Client: What surface of the target does this binder cover?

Consultant: It covers a pocket and its rim on 5-formyltetrahydrofolate cyclo-ligase from Victivallales. Aromatic and aliphatic side chains line the site, alongside a glycine-rich loop and several charged residues. All structures and binding effects here are predicted by computation, not measured in a laboratory.

Client: The binder is a nanobody, numbered sequentially along its chain rather than by an antibody scheme.

Target sequence: MNKKELRERFLALRRAISPERRRDADAAICRNIRRLPCWRDAEHVALYASDGEEPDLGELPGEPGKRFYFPRYNAEEKQYELVGVVDPAGELVRAKFGLLEPRPELPAAPAGILAQMLFLTPAVACDRRGVRLGRGGGFYDRLLAGENRAVAAIVYACQLTESLPREPHDRMVGFAVTEEDILTF

Starting nanobody: QVQLQESGGGLVQAGGSLRLSCAASGRPVSDFAVGWYRQAPGKERELVATILRSGSTDYADSVRGRFTIARDNAKNTVYLQMNSLNPEDTAVYYCNAGDPLFFDGPPEEYWGQGTQVTVSS

Co-folded model of the target and the binder:
């Protein structure tokens, strides 16, 4: 099965989760993220604002002792940047495609702190080796092609599988979190 | 390759109704946030209605309560039902589909060719 067919399969499985089960799973995912070994000491956390398909991590940005960063598309650079957000309710706005992104005037995170971040990233699927299947561009893998990145794939249990195909530019994540499991690779 | 084809435009008297269709090919329309935009002569293109991948909808104030956006995944089509039309609704209407890809790459964006709506007084 090629990556395109796998994406279609796992996206369909995720879409089949009822709203009630999603709500319960999202809460359990957030509890499990707080139990990651790397969570306690993480001072900088990159995450995302869900549009209703990805696990909703919205209860995390209130955690004391941590700074939280959200993606914002930079059209001039044609790439995503990470932006520190203190008050998500006041500082996230609807971007062109309906996703919540940090306000344009907020500064991007300095490049030097990327090495210190815990990344909570969405995925289409993750396997038992830490192979992450994304939406296709490979941009995340290239953006984070630095050393020793702390990356957790945040997926529902139905998106966890035994084996995925790996290509040379694919980055393996160090952790995966579902509503049922916390995995270290 | 993703393509979007609008249809359903035409001439209608004030107070009337039209339903626009945006048929997608190449990928499921549910992969995208879909928006209807309109551009009147001499005006900037403006967002009229959106439907997110989740199914959540939003509308410009000028059309709220009169227009309804809906998605039919089986037909791979997004509709804009336009009721209580008035002459200021006259414009070319465009379908827009975007896939933000999050951290996985630059957003993908597609536009239809547009369909003319003319509302006579």
């Amino acid at each position: 099965m090629n990556k395109k067919e796998l994406r279609e399969r796992f996206l369909a499985l995720r879409r089949a989760i009822s709203p009630e089960r999603r709500r319960d799973a999202d809460a359990a995912i957030c509890r499990n993220i707080r139990r990651l070994p790397c969570w306690r000491d993480a001072e900088h956390v990159a995450l995302y604002a869900s549009d209703g398909e990805e696990p909703d991590l919205g209860e995390l940005p209130g955690e004391p002792g941590k700074r939280f960063y959200f993606p914002r598309y930079n059209a001039e650079e044609k790439q995503y940047e990470l932006v520190g957000v203190v008050d998500p309710a006041g500082e996230l706005v609807r971007a062109k495609f309906g996703l919540l992104e940090p306000r344009p005037e907020l500064p991007a995170a300095p490049a030097g702190i990327l090495a210190q971040m815990l990344f909570l990233t969405p995925a289409v699927a993750c396997d038992r080796r830490g192979v992450r299947l994304g939406r296709g561009g490979g941009f995340y893998d290239r953006l984070l092609a630095g050393e020793n990145r702390a990356v957790a794939a945040i997926v529902y249990a139905c998106q966890l599988t035994e084996s995925l195909p790996r290509e040379p530019h694919d980055r393996m994540v160090g952790f995966a979190v579902t509503e049922e499991d916390i995995l270290t690779f | 390759q993703v393509q979007l084809q609008e249809s359903g435009g035409g001439l209608v008297q004030a107070g009337g109704s039209l339903r626009l269709s945006c048929a997608a090919s190449g990928r499921p329309v549910s992969d995208f946030a879909v928006g209807w935009y309109r551009q009147a002569p001499g005006k900037e293109r403006e967002l009229v209605a959106t439907i997110l991948r989740s199914g959540s909808t939003d509308y410009a104030d000028s059309v709220r309560g009169r227009f309804t956006i809906a998605r039919d995944n089986a037909k791979n089509t997004v509709y804009l039902q336009m009721n209580s039309l008035n002459p200021e609704d006259t414009a070319v209407y465009y379908c827009n589909a975007g896939d933000p890809l999050f951290f996985d790459g630059p957003p993908e964006e597609y536009w239809g060719q547009g369909t003319q709506v003319t509302v006579s007084s």

With that as the baseline, what does P107V in CDR3 do?

Consultant: It is predicted to destabilize the complex severely. The binder's P107 rests against the target's aromatic Y73, Y80 and F97, whereas the valine candidate has no reliable placement. Valine is also hydrophobic, so proline's ring shape and backbone restraint may be what counts.

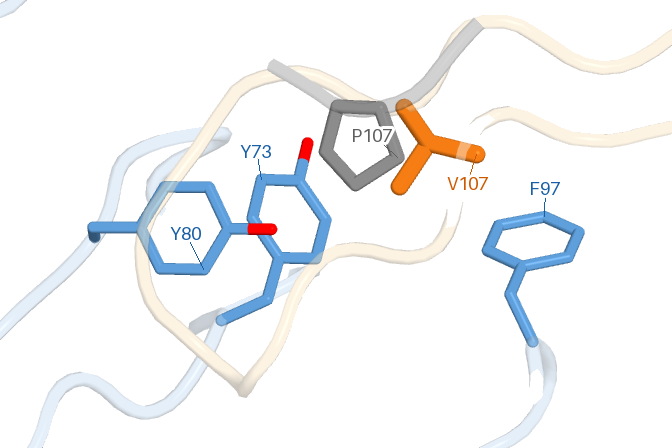
P107V, overlaid on the earlier pose, by target Y73, Y80 and F97, with the old side chain gray, the new one orange and target residues blue. Dashes in these pictures mark polar contacts in a single prediction; the text counts only contacts that most of the models share.

Client: What about S30E in CDR1 together with R53Y in CDR2?

Consultant: The pair scores far below the baseline. Binder S30 only grazes target R15, but binder R53 forms salt bridges with target D51 and E54. Tyrosine cannot supply that positive charge, a plausible cause, although the mutations are not separated and the candidate's pose is uncertain.

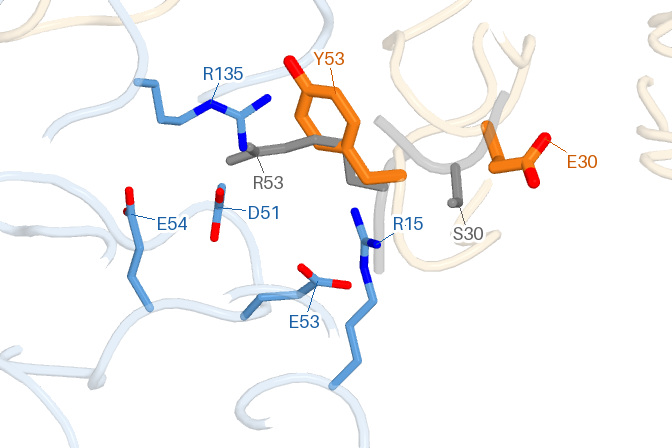
S30E and R53Y with target R15, D51, E53, E54 and R135.

Client: And G105I in CDR3?

Consultant: That is expected to be a much weaker binder. The glycine lightly brushes target Y80 and F139, and no dependable pose emerges with isoleucine. A branched side chain may crowd the site or prevent a turn that glycine allows.

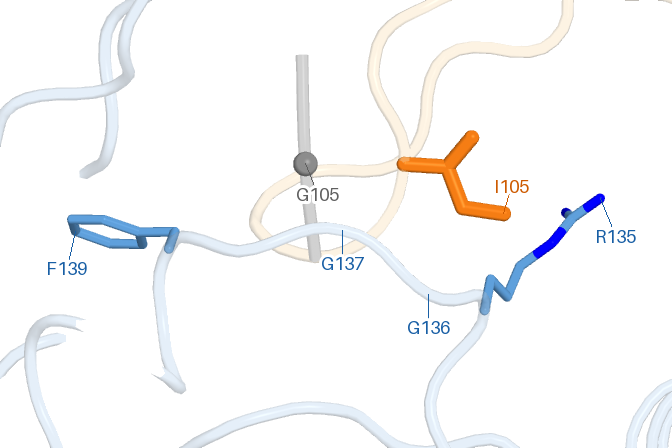
G105I beside target R135, G136, G137 and F139.

Client: How does its neighbor fare with D104M?

Consultant: It is predicted to bind far more weakly. Binder D104 forms a salt bridge with target R132 and hydrogen bonds with the backbone of R135, G137, G138 and F139. Such a loop suits a small anion, which methionine probably cannot replace, and the candidate finds no convincing position.

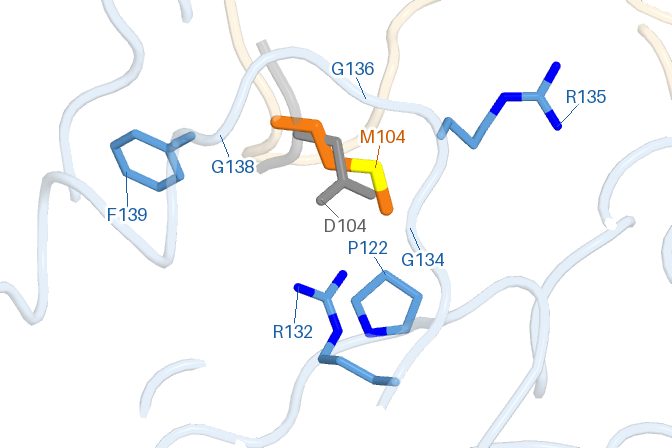
D104M with target R132, G134, R135, G136, G138 and F139.

Client: What happens with F103V, also in CDR3?

Consultant: It scores far below the baseline. The binder's phenyl ring sits among target L47, Y48, P71, L82, P122 and Y140. Valine would likely leave much of that hydrophobic pocket empty, though its pose is too uncertain to show this.

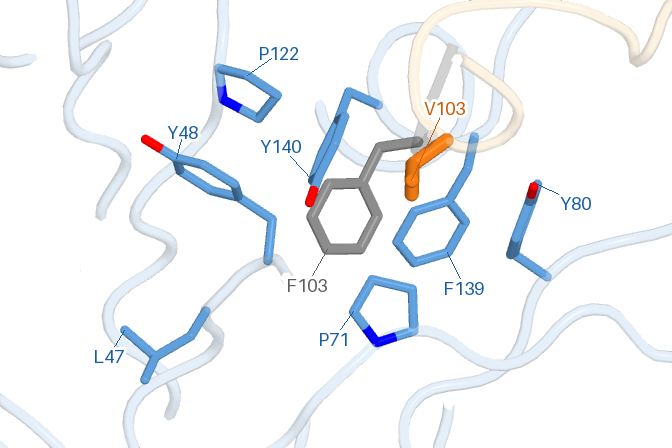
F103V among target L47, Y48, P71, P122 and Y140.

Client: Suppose D31W in CDR1 is combined with P100W in CDR3?

Consultant: Together they are predicted to destabilize the complex greatly. Binder D31 pairs with target R15, while binder P100 touches target L99 and hydrogen bonds to Y80 through its backbone. The tryptophans remove a charge and add bulk, leaving no trustworthy pose. Either could be responsible.

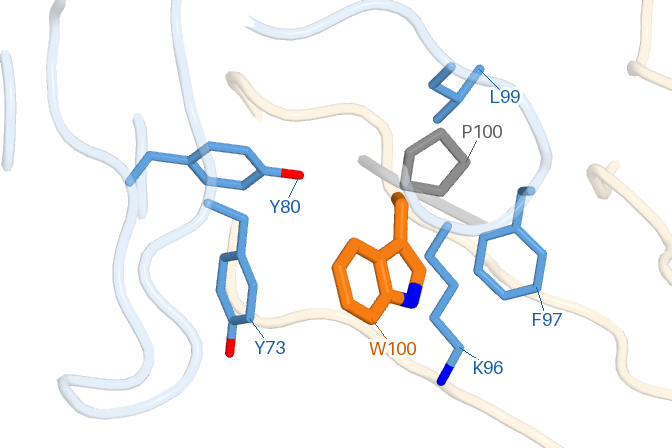
P100W near target Y73, Y80, K96, F97 and L99.

Client: How about P100K with E109R, both in CDR3?

Consultant: This candidate is expected to be a far weaker binder. Binder E109 originally pairs with target K96 and lies against F97. The nanobody now sits differently, with R109 pairing with target E53 and K100 making no lasting contact. Repulsion from K96 or loss of the proline could contribute.

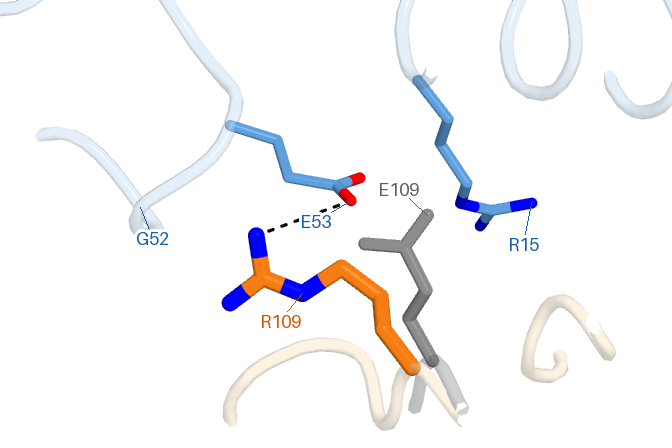
E109R with target R15, G52 and E53, the old binder overlaid on the new pose.

Client: And E109I alone?

Consultant: It is predicted to bind more tightly, and becomes the baseline. Isoleucine gives up the salt bridge to target K96 but packs against Y73, F97 and L99, suggesting that this patch prefers a hydrophobic partner. The pose also shifts: binder framework residues Y37 and L47 reach target G98 and R94 respectively, while binder A33, L52 and P100 lose some packing. The gain may therefore extend beyond one side chain.

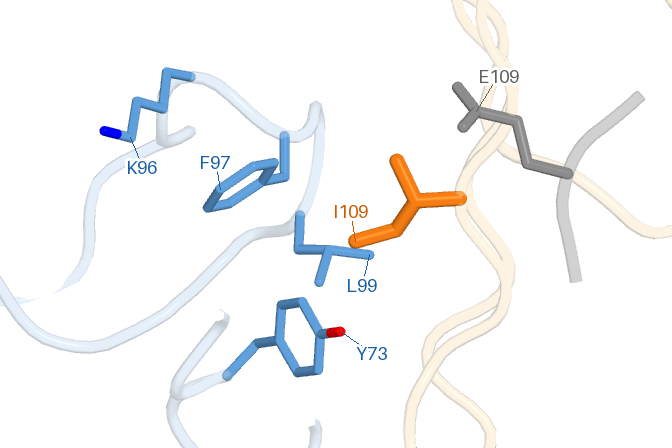
E109I with target Y73, K96, F97 and L99.

Client: With I109 carried forward, what does F102L in CDR3 do?

Consultant: It scores far below the new baseline. Binder F102 touches target Y48, A49, E54 and P122, and leucine keeps only Y48. Binder F103 also loses target F119. A broad, flat ring seems to fit here better than a smaller, branched group.

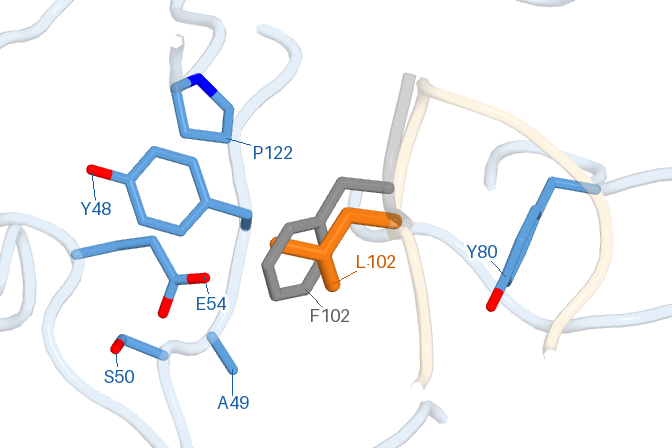
F102L with target Y48, A49, E54 and P122.

Client: What about P106G in the same loop?

Consultant: It is predicted to bind much more weakly. Binder P106 only skims target K78, Q79 and Y80, so contacts hardly explain why the glycine candidate lacks a settled pose. Proline may hold the loop in shape.

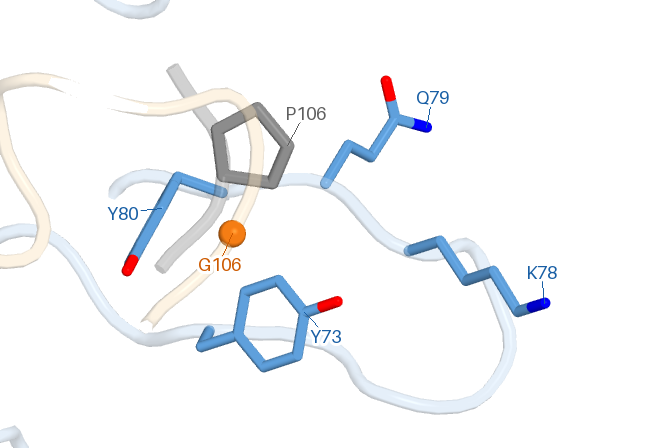
P106G near target Y73, K78, Q79 and Y80.

Client: And S54H in CDR2 paired with F103V?

Consultant: They score far below the baseline, with no credible pose. Binder S54 has a backbone hydrogen bond to target D51 and touches G52, while binder F103 now nestles among target A46, L47, P71, L82, F119, T121 and L143. F103V alone is heavily penalized in the starting design, so it may suffice here, leaving histidine's effect unknown.

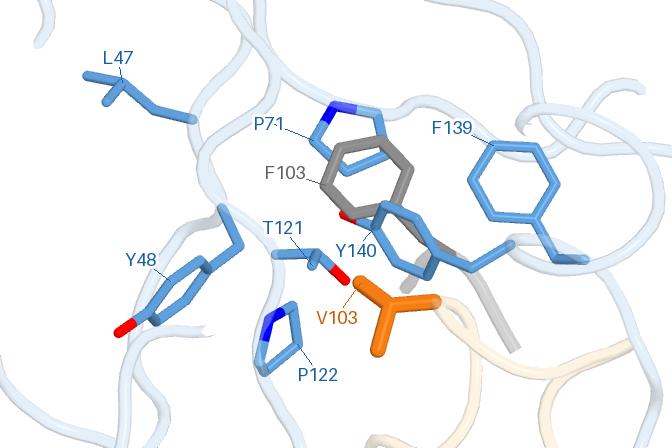
F103V with target L47, Y48, P71, T121, P122 and Y140.

Client: What does P106E give?

Consultant: It is expected to be a weaker binder, though the drop is less than with glycine. Glutamate packs against target Y73 and K78, more closely than proline does, but binder R53 loses its salt bridge to target D51. Both replacements fit the idea that proline helps position the binder's loops.

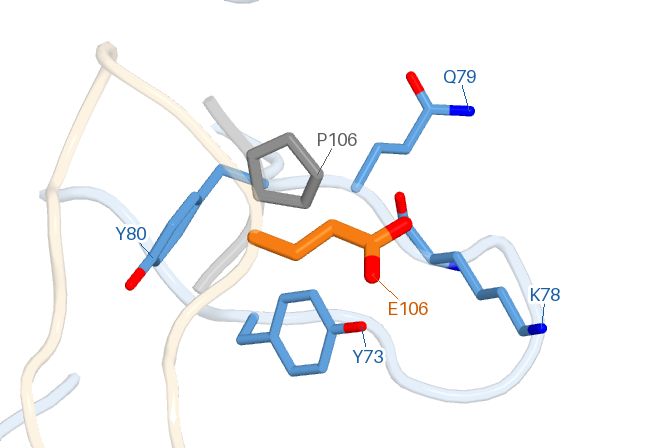
P106E beside target Y73, K78, Q79 and Y80.

Client: How do L52S and S54A in CDR2 fare together?

Consultant: They are predicted to stabilize the complex, and both join the baseline. Binder L52 simply leans on target D51; serine keeps that contact and adds a hydrogen bond to its backbone. Binder A54 retains the serine's contacts with target D51 and G52. Binder F103 regains a backbone hydrogen bond with target Y140, while a little packing is lost elsewhere. A small polar residue plausibly suits this acidic edge, but neither mutation can be credited alone.

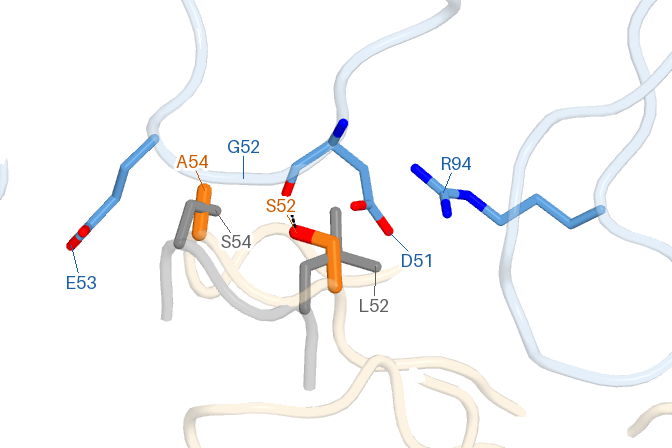
L52S and S54A with target D51, G52, E53 and R94.

Client: On that baseline, what about G105F?

Consultant: It is predicted to bind far more weakly. The binder's glycine makes only glancing contact with target Y80, G136 and F139, and the phenylalanine candidate cannot be placed reliably. As with isoleucine, limited room or lost backbone freedom may be the reason.

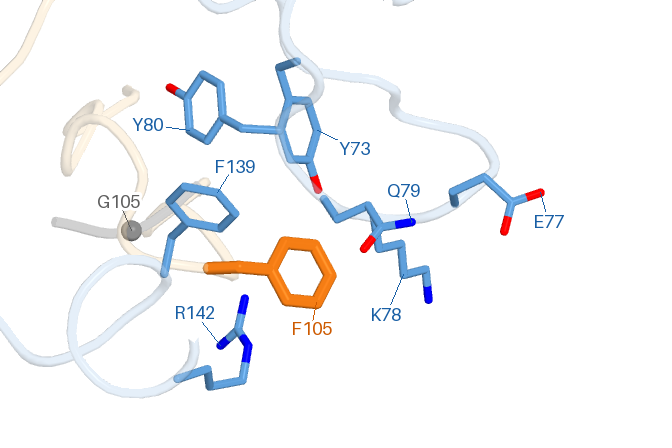
G105F near target Y73, K78, Q79, Y80, F139 and R142.

Client: And G98E in the binder's CDR3?

Consultant: It scores far below the baseline. The glycine just brushes target L99, whereas glutamate packs against F97 and L99 and hydrogen bonds to the backbone of the target's own G98. However, binder P100 loses its hydrogen bond to target Y80, and binder L47 leaves target R94. A charge against this hydrophobic patch may cost more than the new contacts return.

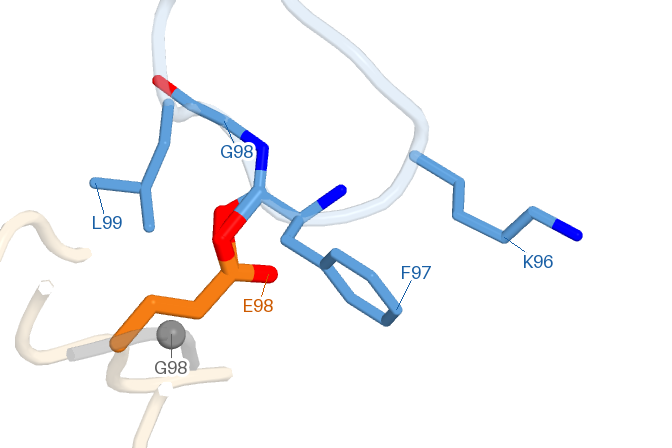
Binder G98E with target K96, F97, G98 and L99.

Client: What does F102L do now that CDR2 has changed?

Consultant: It is again predicted to destabilize the complex sharply. Leucine keeps target Y48 and E54 and trades A49 for P122, so its own contacts explain little. Binder F103 loses target A46 and F119, hinting that the ring at 102 helps seat its neighbor in both backgrounds.

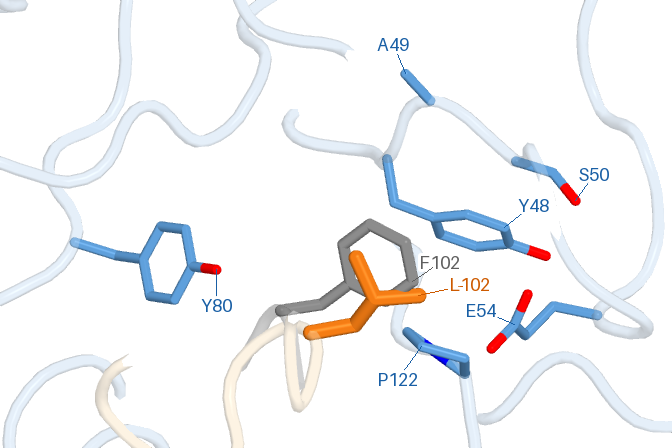
F102L with target Y48, A49, S50, E54 and P122.

Client: Which design comes out best overall?

Consultant: The one carrying L52S, S54A and E109I. It is expected to be a much stronger binder than the starting nanobody, and its interface is predicted with confidence.

Final sequence: QVQLQESGGGLVQAGGSLRLSCAASGRPVSDFAVGWYRQAPGKERELVATISRAGSTDYADSVRGRFTIARDNAKNTVYLQMNSLNPEDTAVYYCNAGDPLFFDGPPEIYWGQGTQVTVSS

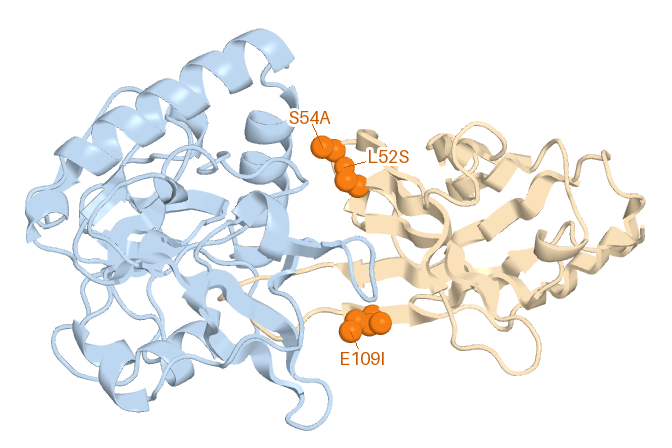
The final complex, with the target pale blue, the binder pale orange and side chains differing from the start as orange spheres.

Client: So what does this target want from a binder?

Consultant: The predictions favor an interface carried by CDR3. That means aromatic rings at binder 102 and 103, the latter deep in the hydrophobic pocket, and aspartate at 104 facing target R132 and the glycine-rich loop. They favor glycine at binder 98 and 105, proline at 106 and 107, and a hydrophobic side chain at 109 against target Y73 and F97.

In CDR2, they favor small residues at 52 and 54, with serine donating a hydrogen bond to the backbone of target D51. Binder R53, which pairs with target D51 and E54, and binder P100 also look worth keeping, though they change only in double mutants. Avoid shrinking the aromatic rings, removing the charge at 104, or replacing those glycines and prolines merely to add contacts.